The target was deoxyuridine 5'-triphosphate nucleotidohydrolase from Wolbachia sp. subsp. Drosophila simulans.

Target sequence: MQRSKIKVEIKRLSHGEDLSLPCYATVQSAGMDLYAALNDSAVLNPLERLLVPTGIVIAIPNGFEGQVRPRSGLAAKHGITVLNSPGTIDSDYRGEVKICLINLSNQPYEIKRGDRIAQILISPVSQVIWDDREEFCAEETGRNAGGFGSSGR

Starting binder sequence: QTEEEAEEKALEFLDEIADRLGYSDETRESFRQMLRNEGEQAIILAEASAGRSEEELMEILRSAKDSEDPELQRVLVLALAGRVYLRAMNQ

The two are predicted to dock like this:
Amino acid sequence: MQRSKIKVEIKRLSHGEDLSLPCYATVQSAGMDLYAALNDSAVLNPLERLLVPTGIVIAIPNGFEGQVRPRSGLAAKHGITVLNSPGTIDSDYRGEVKICLINLSNQPYEIKRGDRIAQILISPVSQVIWDDREEFCAEETGRNAGGFGSSGR
Amino acid sequence: QTEEEAEEKALEFLDEIADRLGYSDETRESFRQMLRNEGEQAIILAEASAGRSEEELMEILRSAKDSEDPELQRVLVLALAGRVYLRAMNQ
């Protein structure tokens, strides 16, 4: 069964012109890899953080958000993860997508231009309309106030 | 099932962290909610930090709390809880 698709406008900034656009690694991938749009490589020492540009700007449509996630292989093998994950990109954000990486290992790690440093997912998001009440309809669901962590039962 | 038991052990460990480091009850509940919402992230962070001992991670967390670095605190709390979860799942 094919996934539903949405159209997202994307622009490459001058420092990312020679990099590929994000793409799915496989048809079943939940996210697309983001590339490091660094001019020069950077060494990320243990516990250091670095804000890495991706060279792209995206226009996420209303009703959706972008989520930035670590690449599991990069995390498991090298201890490099995304400090601001899950990083939300709101549908009205028009700045460059930037990734805050942190090195949780004991070894320096070199980040090179074009490295795949994170992934991005585009997900639907709901807005809340409050139904302001003095009491919940807990009896209708079979739960009560003590259902917070099930301490009452 | 062991997944529910593993999550409960991880939540219990978060309570221990909060007591040891003097986090408020409000912050403790925030960490518990964070773990419930970000279990996959916690596993990734446990793996990313595997080269460090639990003692090292606790010292880094204490330092992050003292320097008021909320993003690093979040990362370390999830990493520590994820390690407990993974150990419990392997039992």
């Amino acid at each position: 069964m094919q996934r539903s698709k949405i159209k997202v406008e994307i622009k490459r900034l001058s420092h990312g012109e020679d990099l590929s656009l994000p793409c799915y690694a496989t048809v079943q991938s939940a996210g697309m890899d983001l590339y490091a749009a660094l001019n020069d490589s950077a060494v990320l020492n243990p516990l250091e953080r670095l804000l890495v540009p991706t060279g792209i700007v995206i226009a996420i449509p209303n009703g959706f958000e972008g989520q930035v996630r670590p690449r599991s292989g990069l995390a498991a093998k090298h201890g490099i993860t995304v400090l601001n994950s899950p990083g939300t990109i709101d549908s009205d954000y028009r700045g460059e997508v930037k990734i805050c990486l942190i090195n949780l290992s004991n070894q320096p790690y070199e980040i090179k231009r074009g490295d795949r440093i994170a992934q991005i997912l585009i997900s639907p998001v709901s807005q809340v309309i409050w139904d302001d009440r003095e009491e919940f309809c807990a009896e209708e669901t079979g739960r009560n106030a003590g259902g917070f962590g099930s301490s009452g039962r | 099932q062991t997944e529910e038991e593993a999550e409960e052990k991880a939540l219990e460990f978060l309570d221990e962290i909060a007591d040891r480091l003097g986090y408020s009850d409000e912050t403790r509940e925030s960490f518990r909610q964070m773990l419930r919402n970000e279990g996959e992230q916690a596993i990734i962070l446990a793996e990313a930090s595997a080269g460090r001992s639990e003692e090292e991670l606790m010292e880094i967390l204490r330092s992050a709390k003292d320097s008021e670095d909320p993003e690093l605190q979040r990362v370390l709390v999830l990493a520590l809880a994820g390690r407990v979860y993974l150990r419990a799942m392997n039992q």

All structures were predictions, and every effect on binding was judged from those computed complexes rather than measured.

S49T+L72Q appeared highly detrimental to predicted binding relative to the starting design, which served as the first template (the best design so far). Binder S49 had rested against target L104, while L72 had only grazed target R49, L83 and I102. The variant could not be placed confidently, so its contacts were unknown. Making a helical leucine polar may have disturbed local packing, but the added branch at position 49 could also have been responsible.

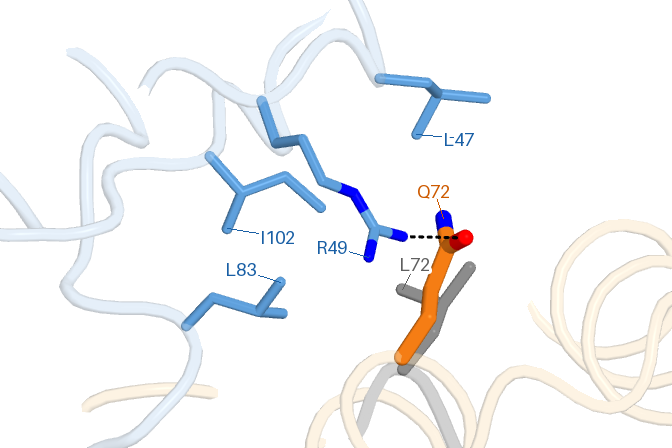
L72Q near target L47, R49, L83 and I102, with the old side chain gray, the new one orange and target residues blue. In every panel, a dashed line is a polar contact in that particular model; only those that persist from model to model count as bonds in the text.

The R52V+L72D variant's engagement with the target likely faded sharply. From its loop, binder R52 had lain against target L47 and N106 and made hydrogen bonds to N106 and the backbone of L104 and S105. Valine has no side-chain donor for such bonds, and aspartate put a charge in place of the hydrophobic L72. Again no reliable pose emerged. Both variants with a polar residue 72 fared badly, though each carried another change.

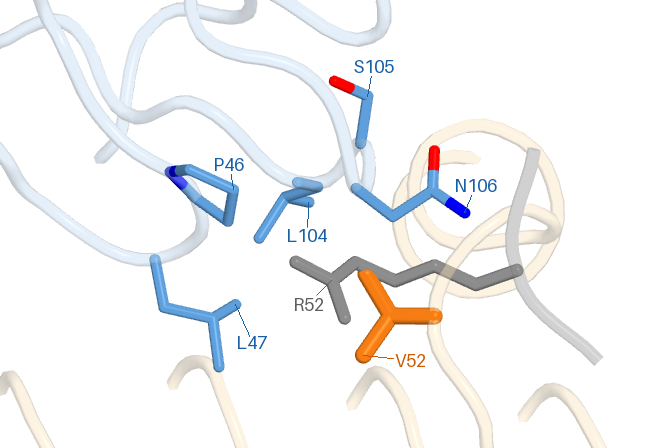
R52V beside target P46, L47, L104, S105 and N106.

By the model's reckoning, K9A+V75I was about as good a binder as the template. Binder position 9 had no consistent contact with the target as either residue. At position 75, isoleucine covered target L83 and L104 just as valine had, suggesting that this hydrophobic patch accepted either branched side chain. The template was kept.

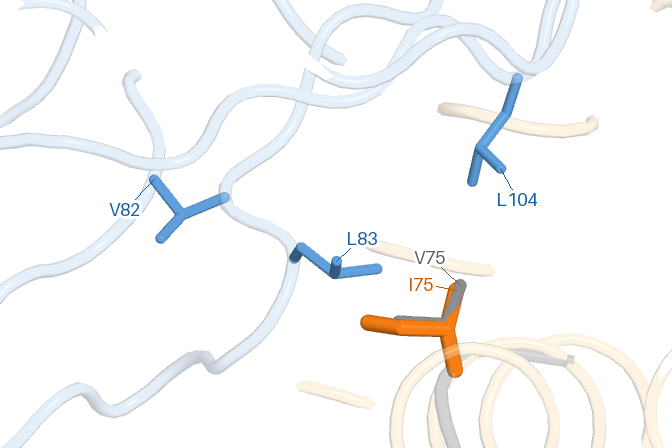
V75I beside target V82, L83 and L104.

For Q41F+E71D, the predicted effect on binding was favorable. Binder Q41 had touched target P70 and hydrogen-bonded to S85, whereas phenylalanine gave up that bond and packed against both. Aromatic rings often sit well against proline, which may have outweighed the lost bond. The shorter D71 stayed in contact with target L83, while binder S49 lost its contact with target L104. The two contributions could not be separated, and both changes entered the template.

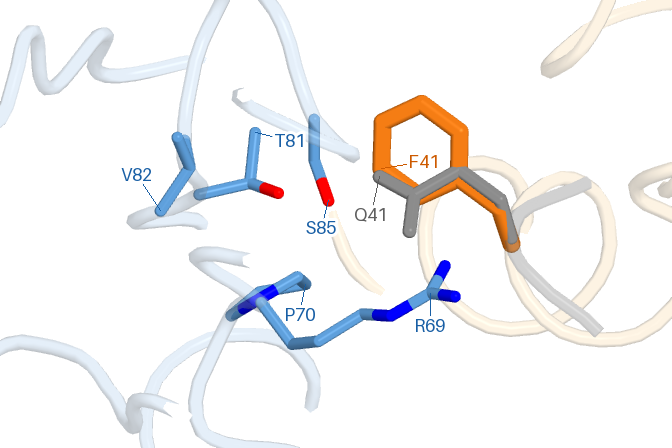
Q41F among target R69, P70, T81, V82 and S85.

Against the new template, I44A+A48V was predicted to leave a much poorer binder. Alanine at binder position 44 no longer reached target P70. V48 kept the contacts of A48 with target A75 and G79 and added L104, but an extra contact need not mean a better fit. A surface of alanine and glycine allows a helix to approach closely, and valine may have hindered that approach. The lost proline contact was another plausible cause.

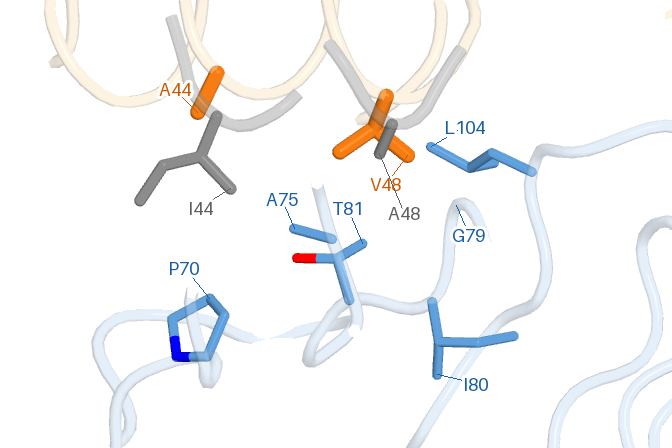
A48V and I44A facing target P70, A75, G79, I80, T81 and L104.

I44Q+R52N appeared strongly detrimental to binding in the prediction. Binder Q44 still lay on target P70, as isoleucine had, and also reached A75. The clearer loss was at binder position 52, where asparagine kept only a hydrogen bond to the backbone of target L104, giving up the bond to S105 and the packing on L47 and N106. It was probably too short to span that loop, although the more polar residue 44 may have contributed.

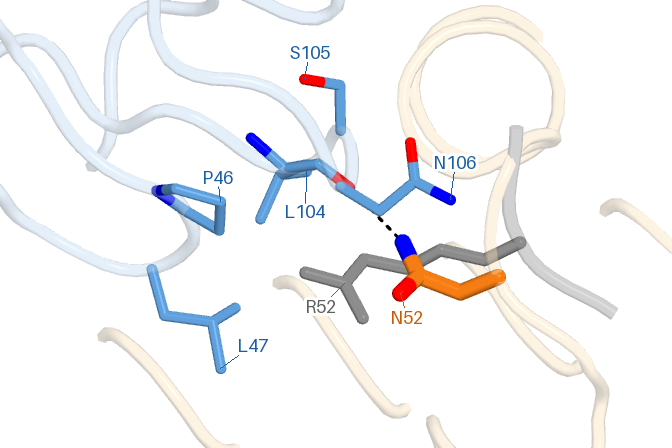
R52N beside target P46, L47, L104, S105 and N106.

The K9L+L45A variant's engagement with the target likely intensified. Binder position 9 remained without a steady contact. L45 had pressed on target T81, whereas A45 merely brushed L104. Meanwhile, binder A48 picked up T81 and binder S49 regained target L104. Trimming the leucine may have let the third helix settle more snugly, though an indirect effect of L9 could not be excluded. Both changes were carried forward.

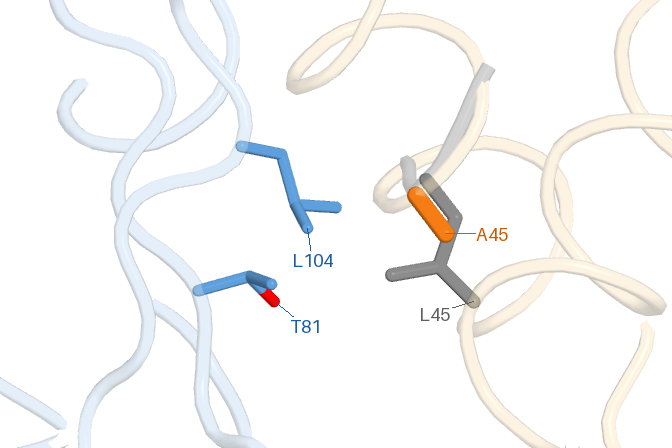
L45A near target T81 and L104.

By the model's reckoning, E38N+I44T bound about as well as the template, which therefore stayed in place. Binder N38 leaned on target P86 as glutamate had, and T44 took over isoleucine's contact with target P70. Threonine retains a branch and a methyl group, which seemed sufficient for that proline. The charge at position 38 did not appear essential in this template.

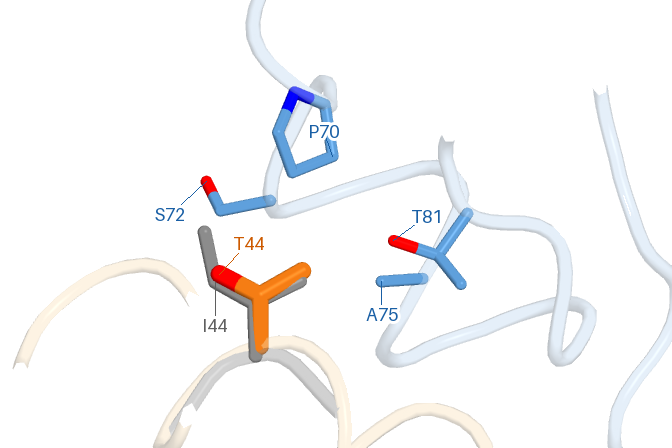
I44T beside target P70, S72, A75 and T81.

The computed effect of D69S+R74L on binding was unfavorable. Binder D69 had formed a salt bridge with target R49, and serine replaced it with a neutral hydrogen bond. Binder R74 had only skimmed target L83 in this template, and leucine made no steady contact there. Losing the charge pair was the more obvious explanation, although the arginine might have mattered too.

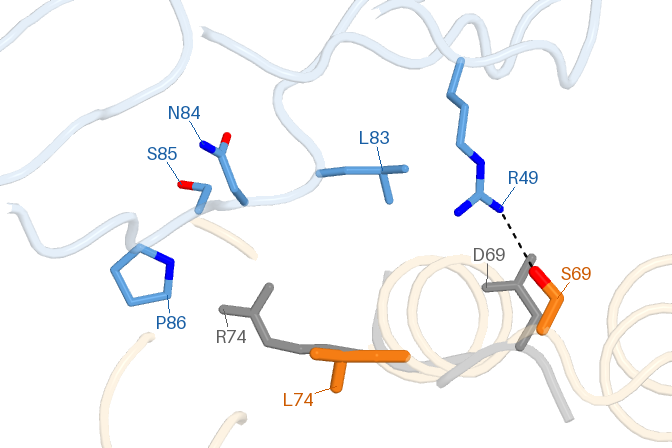
D69S and R74L with target R49, L83, N84, S85 and P86.

Against the template, I44Y+E47I was predicted to leave binding essentially unchanged. Binder Y44 kept the contact with target P70 and extended to S72. Binder I47 packed against target A75 and A76, which glutamate had hardly touched. However, binder E38 came away from target P86. Gains and losses may have canceled, and the broader coverage did not displace the template.

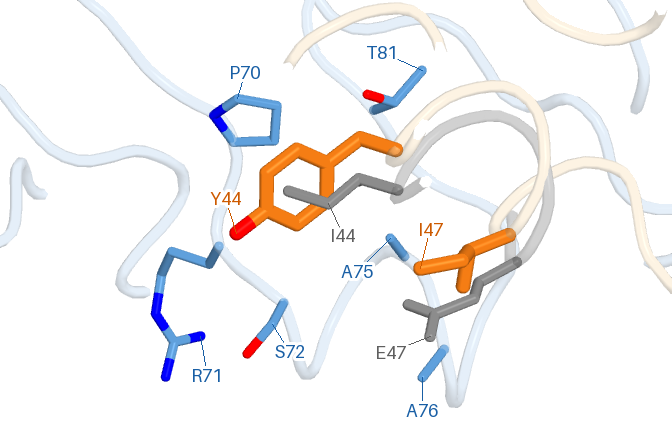
I44Y and E47I facing target P70, R71, S72, A75, A76 and T81.

E38N+R52Y appeared inconsequential for predicted binding. Binder N38 made only glancing contact with target S85 and P86. Y52 packed on target S105 and N106 and kept a hydrogen bond to the S105 backbone, but lacked arginine's other bonds and its contact with L47. Binder A48 also lost target T81, and binder S49 lost L104. Tyrosine's size and hydroxyl may have let it substitute for arginine despite these losses. Neither change was adopted.

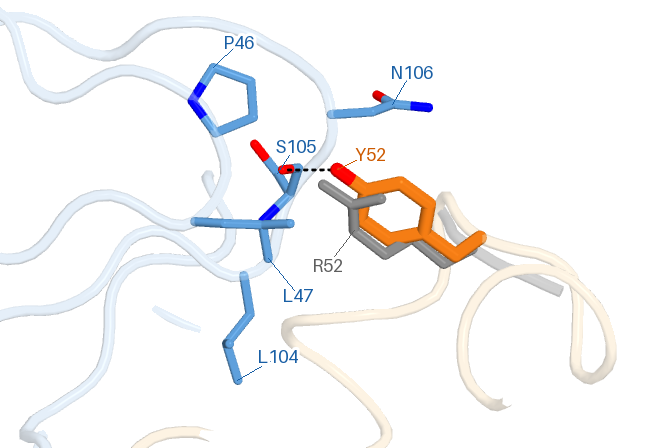
R52Y beside target P46, L47, L104, S105 and N106.

The E38N+A48M variant's engagement with the target likely fell away steeply. Binder E38 had touched target P86, and A48 had nestled among target A75, G79, T81 and L104, but the variant had no trustworthy pose. Since E38N had been tolerated in other pairings, suspicion fell on methionine, which was probably too large for the space that alanine occupied.

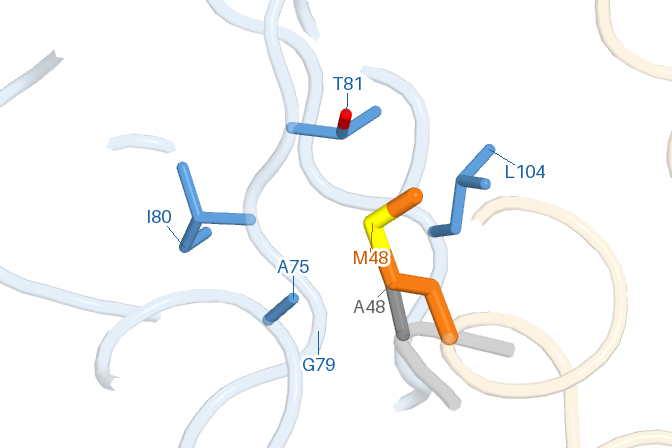
A48M against target A75, G79, I80, T81 and L104.

By the model's reckoning, F41Q+I60A was a weaker binder than the template. Restoring glutamine at binder position 41 exchanged packing on target P70 and S85 for faint contact with S85 and P86. A60 scarcely reached target L47, which isoleucine had covered. Binder E38, A48 and S49 also lost target P86, T81 and L104, respectively. The result was consistent with a useful ring at position 41, but both changes removed hydrophobic surface.

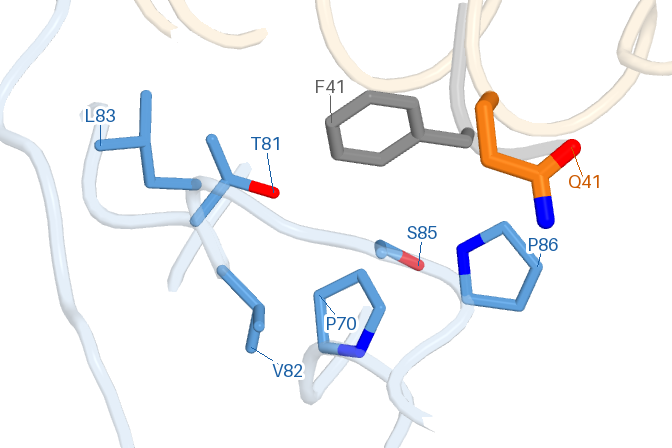
F41Q among target P70, T81, V82, L83, S85 and P86.

For E4A+I60M, the modelled effect on binding was unfavorable. Binder position 4 had no steady target contact before or after, and M60 still packed on target L47. Nearby, however, binder G51 lost its backbone hydrogen bond to target N106, and R52 slipped off L47. Isoleucine's particular shape may have helped position that binder loop, although a contribution from E4A remained possible.

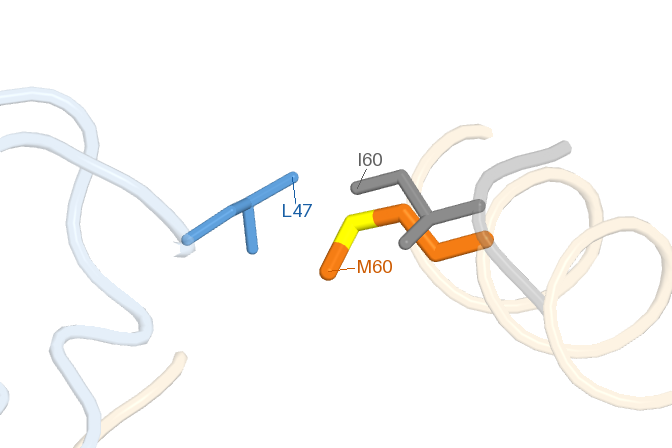
I60M beside target L47.

Against the template, I44H+R52Y was predicted to give a poorer binder. Binder H44 stayed on target P70 and added a hydrogen bond to S72. Y52 again held target S105 and N106 without arginine's wider network, and binder A48 and S49 again lost target T81 and L104. Because R52Y had been neutral alongside E38N, histidine or its combination with tyrosine was the likelier problem. The contacts did not explain why.

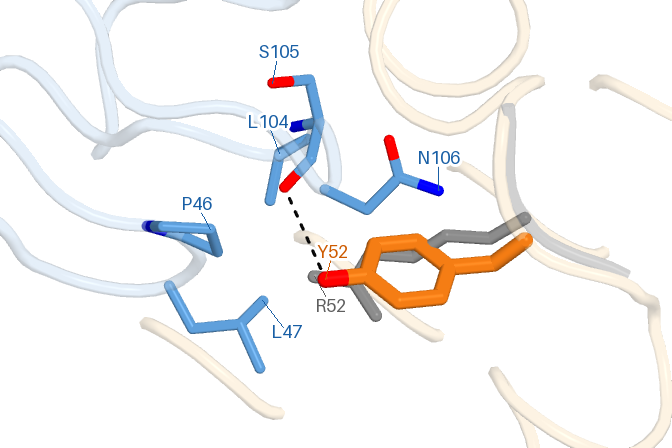
R52Y with target P46, L47, L104, S105 and N106.

A48F+S49F appeared severely detrimental to predicted binding. Two large rings replaced small binder residues, A48 against target A75, G79, T81 and L104, and S49 against L104. The model found no convincing placement, and crowding was a plausible reason. Valine, methionine and phenylalanine at position 48 had each accompanied a large decline, although always with a second change.

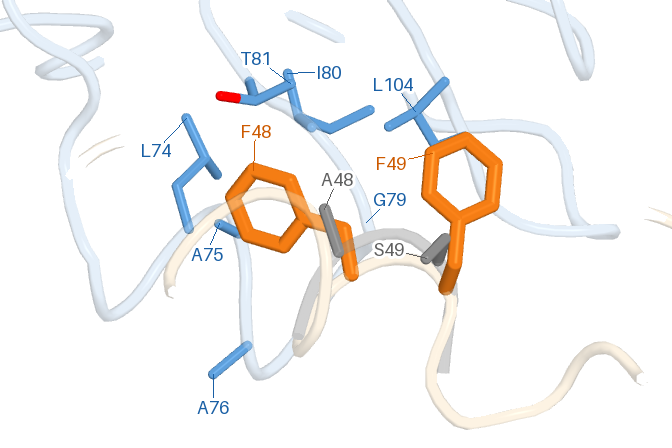
A48F and S49F, laid onto the template's pose, with target L74, A75, A76, G79, I80, T81 and L104.

The F31Y+M34T variant's engagement with the target likely strengthened. Both positions lay in the binder's second helix, and neither contacted the target consistently before or after. The new interaction was a salt bridge between binder E38 and target R69. The changes may have adjusted the loop carrying E38, but that mechanism was an inference, and neither could be credited alone. This variant became the template.

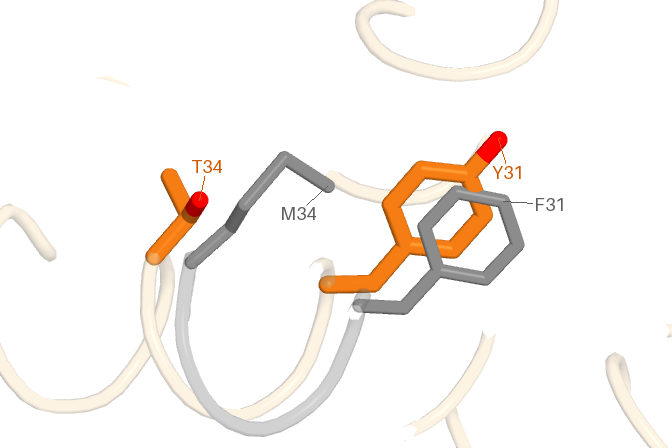
F31Y and M34T, with no target residue close enough to be drawn.

The best design overall carried K9L+F31Y+M34T+Q41F+L45A+E71D. It was predicted to bind far better than the starting design, with a confidently modelled interface.

Final binder sequence: QTEEEAEELALEFLDEIADRLGYSDETRESYRQTLRNEGEFAIIAAEASAGRSEEELMEILRSAKDSEDPDLQRVLVLALAGRVYLRAMNQ

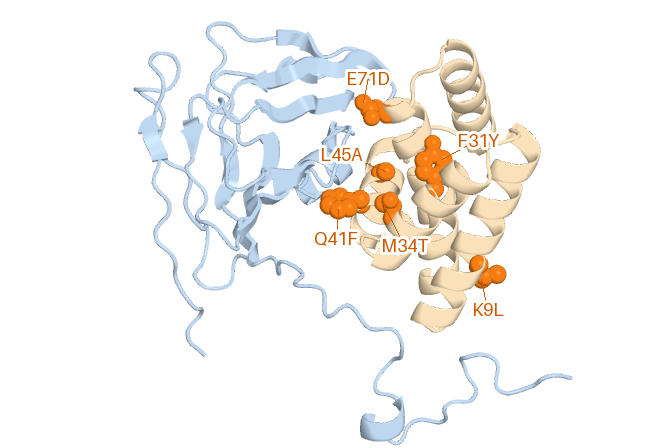
The final complex, with the target pale blue, the binder pale orange and side chains that differ from the start as orange spheres.

Taken together, the predictions favored a binder whose third helix lay close against the target. They favored phenylalanine at binder position 41, finally covering target R69, P70, S85 and P86, and alanine at 48 against target A75, G79, T81 and L104, with small neighbors at 45 and 49. Binder position 44 sat on target P70 and accepted isoleucine, threonine or tyrosine, whereas variants with alanine, glutamine or histidine fared worse.

Around that helix, the predictions favored a long hydrogen-bonding residue at binder position 52, arginine or possibly tyrosine, for the target loop from L104 to N106. Binder I60 suited target L47, and valine or isoleucine at binder position 75 suited target L83 and L104. Acidic binder residues D69 and E38 paired with target R49 and R69, respectively, while binder D71 touched target L83 and binder R74 hydrogen-bonded to the target S85 backbone.

With the caution that every change was tested in a pair, the predictions argued against enlarging binder positions 48 and 49, putting short side chains at 52, making L72 polar, replacing I60 with alanine or methionine, and giving up D69 and R74 together.